# Changing a minibinder against a Nostoc GTP-binding protein

The target was a GTP-binding protein from Nostoc.

Target sequence: MSTISKKICLFGDFGVGKTSLIRQFVESKFSDEYLSTVGVKISRKMLRMSQKGVHNLEELQLLIWDIEGSNKFKAVAKNYFQGSKGAVLVGDVTQPETLNHLREHIETFLAVNPQSYIVVALNKSDMIAAEYLESIRKMYQFSNEANILDTYITSAKTGNNVNEIFQTLATHLI

Starting binder sequence: QRPLTEEERNIQQAKVLHLAKKYLTEEEYESFLADFKKENGIEGWSFLDLVGTEEFVDSFERFAKEQAKRRQ

Every structure and binding outcome here is a computed prediction, and none was measured in an assay.

## I11F and E30K

In a phrase, predicted binding with I11F and E30K was far worse. Binder I11, in helix 1, had rested against target Y34, and E30, in helix 2, against target A75. One change added aromatic bulk and the other reversed a charge. The candidate could not be placed reliably on the target, and either change might have been responsible.

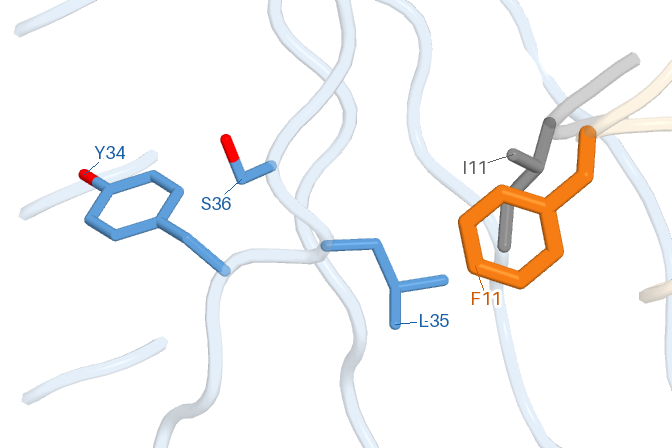
I11F beside target Y34, L35 and S36, with the old side chain gray, the new one orange and target residues blue. Only one of the repeated predictions is pictured each time, with dashes for its possible hydrogen bonds; some don't hold up in repeat predictions, and the text doesn't count them.

## L17V and L24V

Given L17V and L24V, the binder was predicted to bind much less readily. Its L17, in helix 1, had packed against the target's helical N79 and Y80, while the loop residue L24 only grazed target F73. Valine shortened both side chains, and no convincing complex emerged. L17 had more contact to lose, though this pair could not separate the effects.

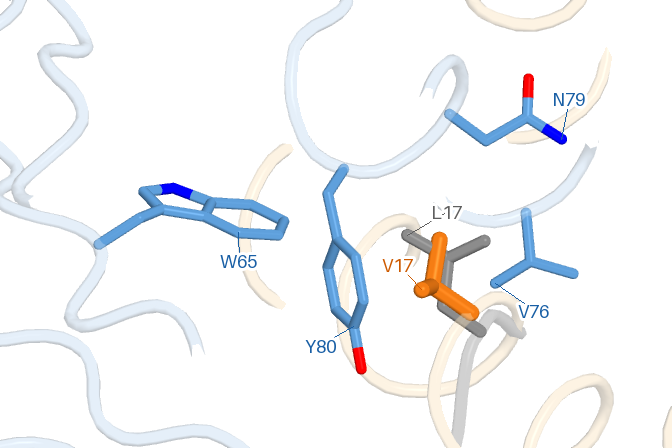
L17V with target W65, V76, N79 and Y80.

## L17V

The predicted binding verdict on L17V alone: greatly worsened. Again the binder found no dependable position, so this change was sufficient without L24V. Valine is hydrophobic like leucine, but it is shorter and less comfortable in a helix. Leucine's reach toward target N79 and Y80 probably mattered.

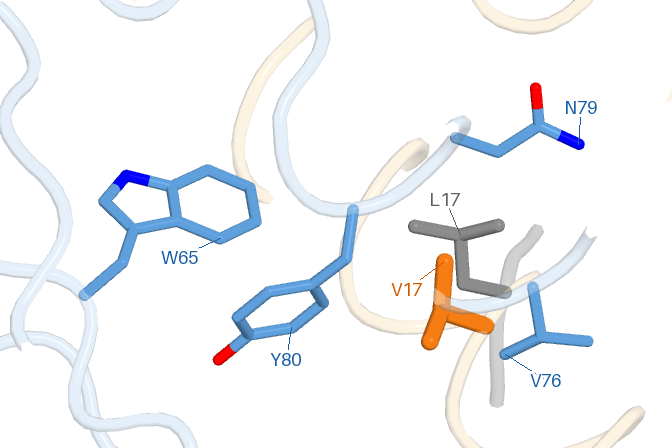
L17V near target N79 and Y80, alongside W65 and V76.

## A14D and A20L

The A14D and A20L variant probably bound far worse, according to the prediction. In binder helix 1, A14 had nestled against target V40 and W65, while A20 scarcely reached target F73 and V76. No trustworthy arrangement remained. Burying a carboxylate against nonpolar groups is costly, which made A14D a plausible cause, but the larger leucine might also have interfered.

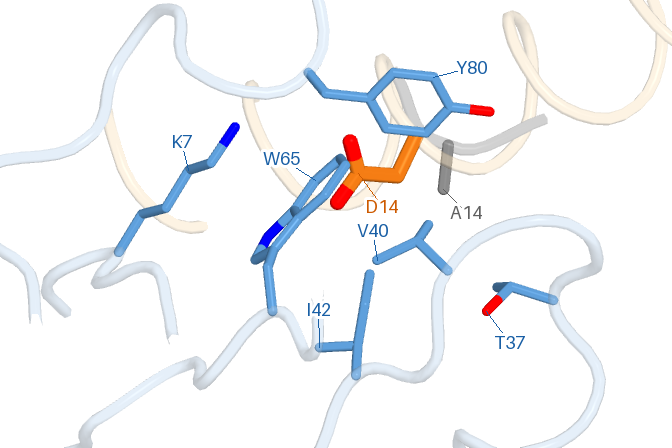
A14D overlaid on the current lead's pose, near target T37, V40, I42 and W65.

## N10T and L48N

Summed up briefly, N10T with L48N was far worse for predicted binding. Binder N10, in helix 1, had lain against target K7, L63 and W65, hydrogen bonding to the tryptophan. L48, in helix 3, had touched the target loop at Q82 and G83. The candidate had no well-defined binding position. Threonine might have been too short to replace asparagine's bond, but L48N also removed a hydrophobic side chain.

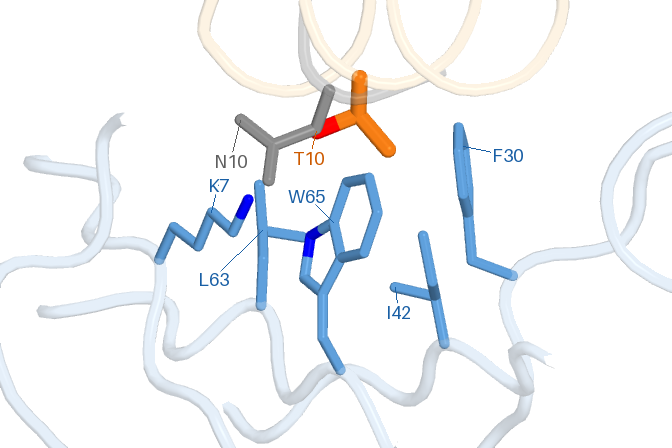
N10T with target K7, I42, L63 and W65.

## F47V

With F47V, the binder was expected to bind about as before. The phenylalanine in its helix 3 had leaned on target N79, whereas the smaller valine only brushed target Q82. The aromatic contact therefore seemed dispensable. The starting design remained the current lead.

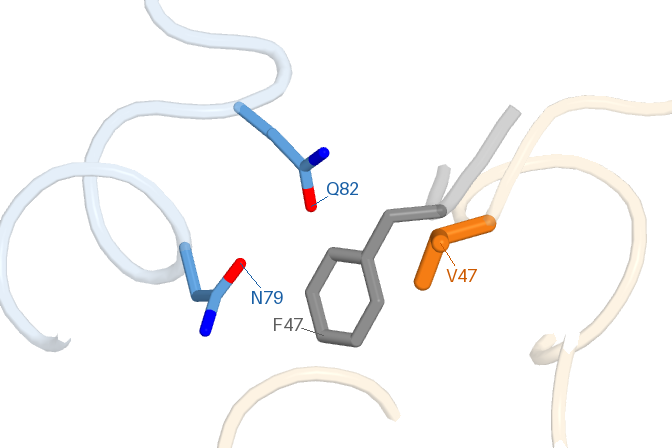
F47V beside target N79 and Q82.

## E6P

For E6P, the computed binding verdict was steady. Near the start of binder helix 1, proline touched target S5 just as glutamate had. Elsewhere, binder L17 picked up target V76 and binder N10 lost target K7. Proline is often tolerated in a helix's first turn, which might explain the small effect. The change was not kept.

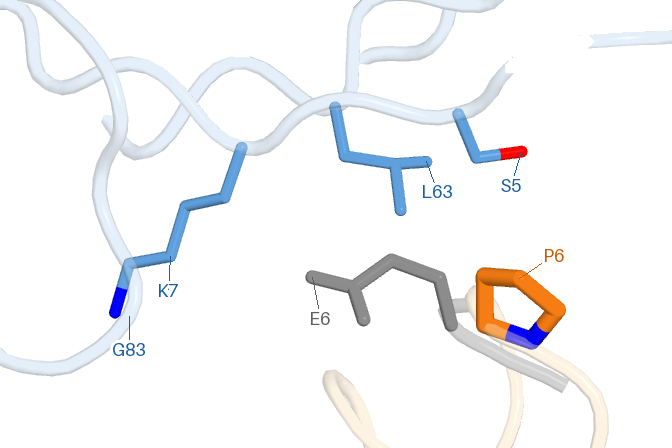
E6P with target S5, K7, L63 and G83.

## L48N

The L48N variant was predicted to bind about equally well and was not adopted. Leucine's packing against target Q82 and G83 faded to a light touch with asparagine, apparently at little cost. In hindsight, this pointed to N10T as the likelier problem in the earlier pair.

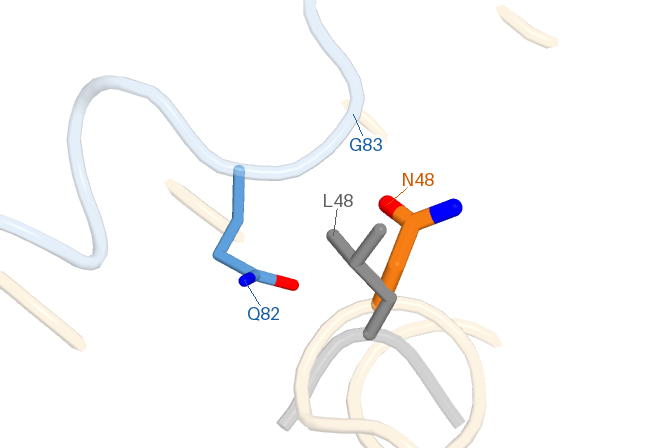
L48N next to target Q82 and G83.

## Q13F and L24W

In short, modelled binding with Q13F and L24W was far worse. Binder Q13, in helix 1, had packed against target W65 and hydrogen bonded to target K7 and the backbone of N79 and Q82. Phenylalanine cannot make those side-chain bonds. Tryptophan also added bulk where L24 had skimmed target F73, so the lack of a credible complex could not be assigned to one change.

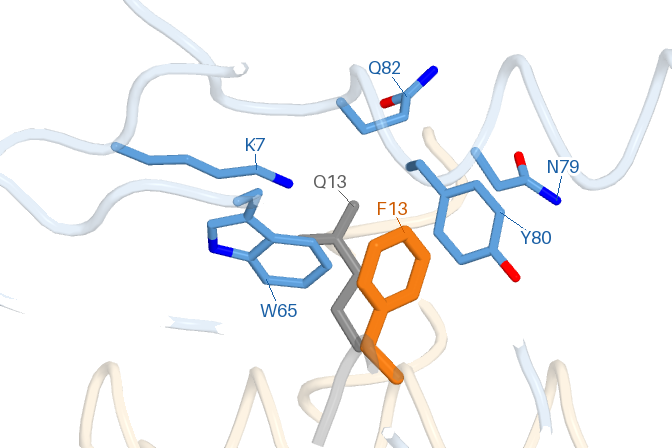
Q13F among target K7, W65, N79, Y80 and Q82.

## I11T and A14E

Carrying I11T and A14E, the binder was predicted to engage the target much less readily, with no reliable placement. Threonine offered less hydrophobic surface than isoleucine to target Y34, and glutamate brought size and charge to alanine's spot against target V40 and W65. Both acidic replacements of binder A14 had now fared badly, though neither had been tried alone.

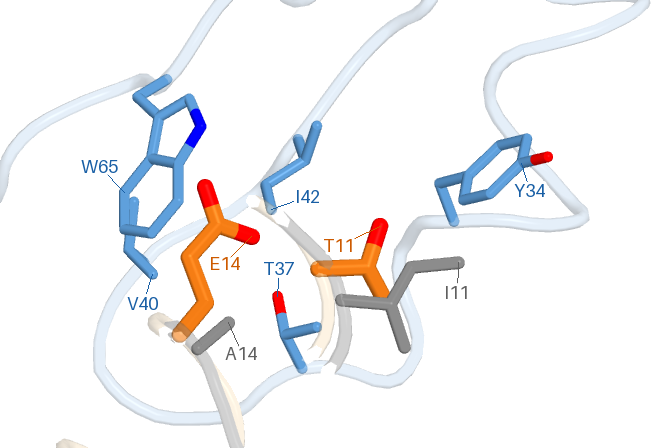
A14E and I11T overlaid on the current lead's pose, near target Y34, T37, V40 and W65.

## E6R and Q13K

The predicted verdict for E6R with Q13K: binding sharply worsened. Binder E6 had simply touched target S5, whereas Q13 had held several hydrogen bonds. Lysine cannot accept a hydrogen bond through its charged tip, and both new positive charges might have been repelled by target K7. No convincing pose survived to distinguish these possibilities.

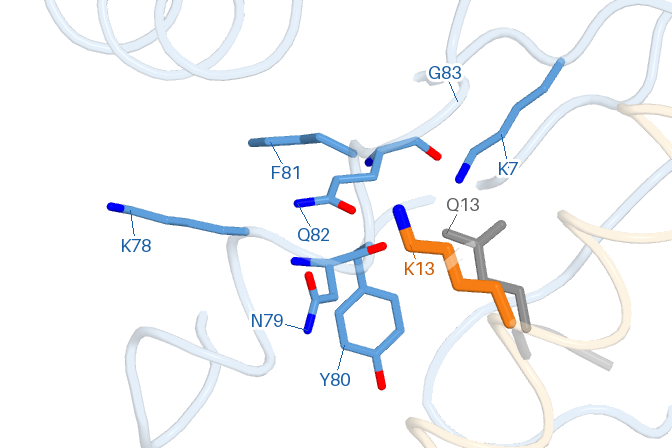
Q13K overlaid on the current lead's pose, near target K7, N79, Y80 and Q82.

## N10D and L48D

The N10D and L48D variant likely bound far worse, going by the model, and it settled into no clear position. Aspartate kept the shape of binder N10 but added charge beside target L63 and W65, which might have been costly to bury. L48D also put charge where leucine had met target Q82 and G83, and the earlier tolerance of asparagine there did not rule out a penalty.

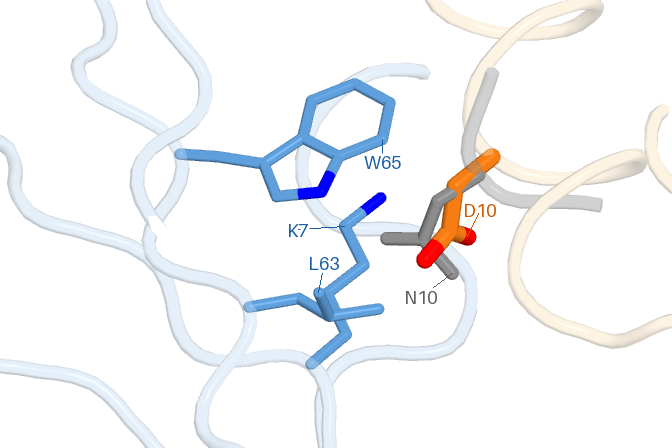
N10D with target K7, L63 and W65.

## E7R

Put briefly, E7R was far worse for expected binding. Binder E7, in helix 1, had packed against R44 and L63 on the target's strands and formed a salt bridge with R44. Arginine presumably turned that attraction into repulsion, and no dependable complex was found.

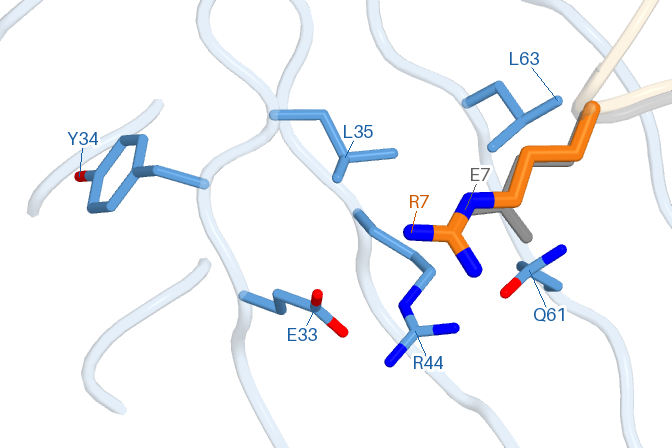
E7R near target L35, R44, Q61 and L63.

## K21I

With K21I in helix 1, the binder was predicted to bind much as before. Lysine had hardly touched target N71, K72 and Y80. Isoleucine packed against target K72, V76 and Y80, with a backbone hydrogen bond to K72. Binder L24 also gained a backbone bond with K72, and binder Y29 reached target F73. The richer contacts did not explain the flat outcome, and the change was left behind.

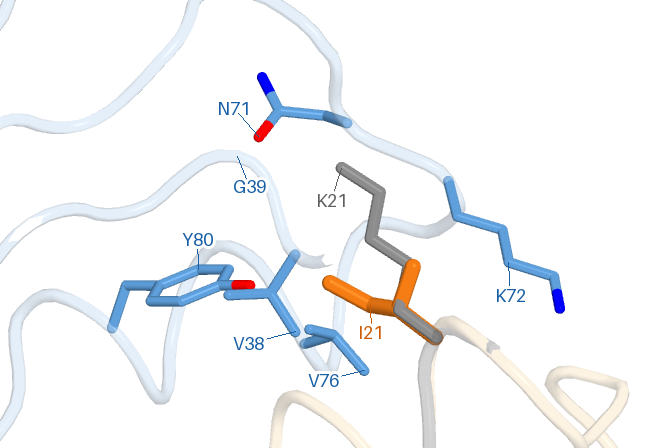
K21I with target N71, K72, V76 and Y80.

## E6H

The computed binding verdict on E6H: improved. Where glutamate had only touched target S5, histidine hydrogen bonded to it and packed against target S5, K6, K7 and L63. Its polar ring plausibly supplied a fit along these strands that neither glutamate nor proline had offered. Binder Y29 gained target F73, while binder N10 lost target K7 and E30 largely lost target A75. This candidate became the current lead.

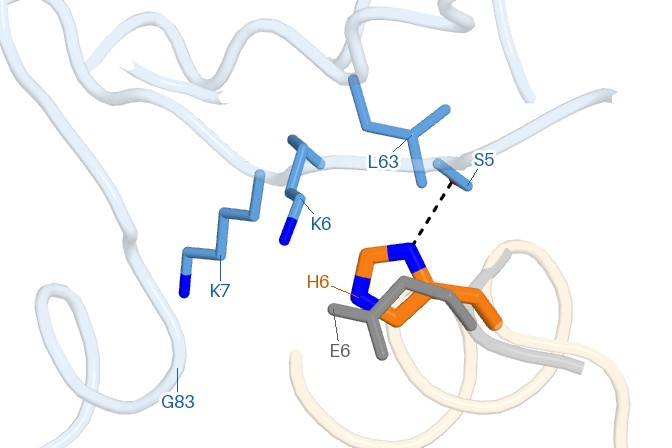
E6H beside target S5, K6, K7 and L63.

## Q13K and E30M

The Q13K and E30M variant was predicted to bind far worse than the current lead, and it lacked a reliable pose. Binder E30 had by then only grazed target A75, while Q13 still bonded to target K7 and the backbone of N79 and Q82. Losing glutamine's network seemed the likelier cause, although Q13 was again changed alongside another residue.

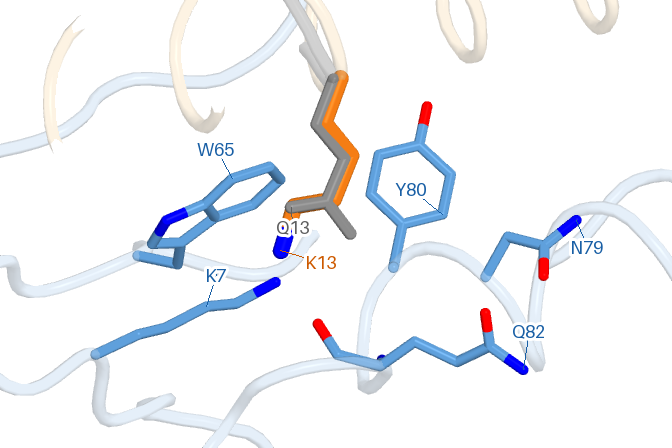
Q13K overlaid on the current lead's pose, among target K7, W65, N79 and Q82.

## K15R and F47I

In a word, predicted binding with K15R and F47I was better. In helix 1, arginine only brushed target V38, where lysine had packed. In helix 3, isoleucine rested against target Q82 instead of phenylalanine's partner, N79.

Binder L17 gained packing with target W65, and Y29 with target N79. Meanwhile, binder H6 lost target L63, Q13 lost its bond to the target N79 backbone, and E26 lost target F73. A subtle reseating might have helped, but the contacts gave no clear explanation and neither change could be credited alone. Both joined E6H in the current lead.

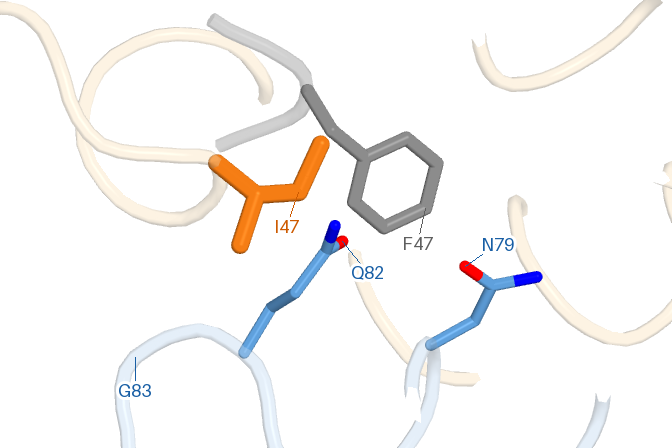
F47I with target N79, Q82 and G83.

## N10G

Once given N10G, the binder was expected to bind far less readily, and no credible complex formed. Glycine removed the side chain that had packed against target L63 and W65 and hydrogen bonded to W65. It might also have loosened helix 1. This single change supported the earlier suspicion that asparagine mattered here.

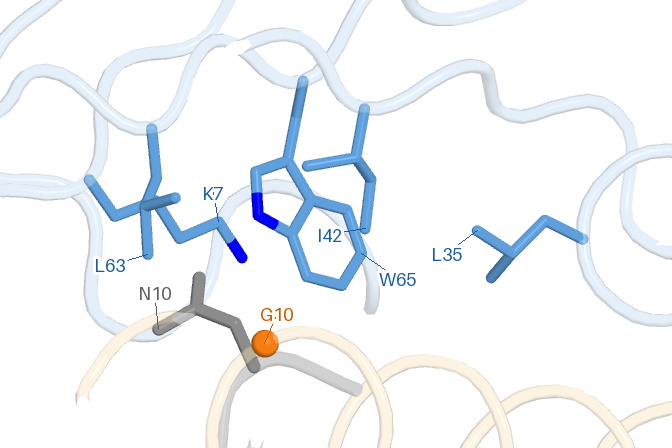
N10G near target K7, I42, L63 and W65.

## What the predictions favor

The best design carried E6H, K15R and F47I. It was predicted to bind far better than the starting design, with a confidently modelled interface.

Final binder sequence: QRPLTHEERNIQQARVLHLAKKYLTEEEYESFLADFKKENGIEGWSILDLVGTEEFVDSFERFAKEQAKRRQ

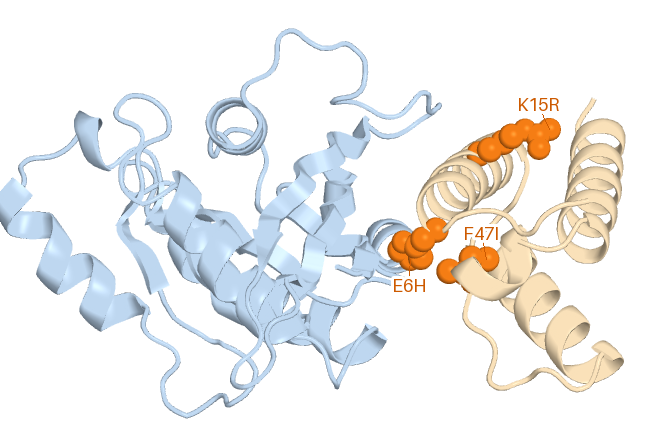
The whole final complex, with the target pale blue, the binder pale orange and the side chains that differ from the start as orange spheres.

The predictions favored an interface carried by binder helix 1. The clearest preferences were an acidic E7 facing target R44, the neutral amide of N10 bonding to target W65, and a full-length leucine at 17 against target W65, N79 and Y80. Histidine at 6 added a predicted gain along target S5, K6 and K7.

Evidence from paired changes also suggested keeping Q13 for its bonds to target K7 and the Q82 backbone, a small, uncharged A14 against target W65, and a hydrophobic I11, which ended up against target L35 and T37. Binder positions 21, 47 and 48 were more forgiving, and I47 was favored in combination with R15.

The predictions argued against reversing the charge at binder position 7, shortening L17 or replacing N10 and, less conclusively, against acids at 14 and lysine or phenylalanine at 13.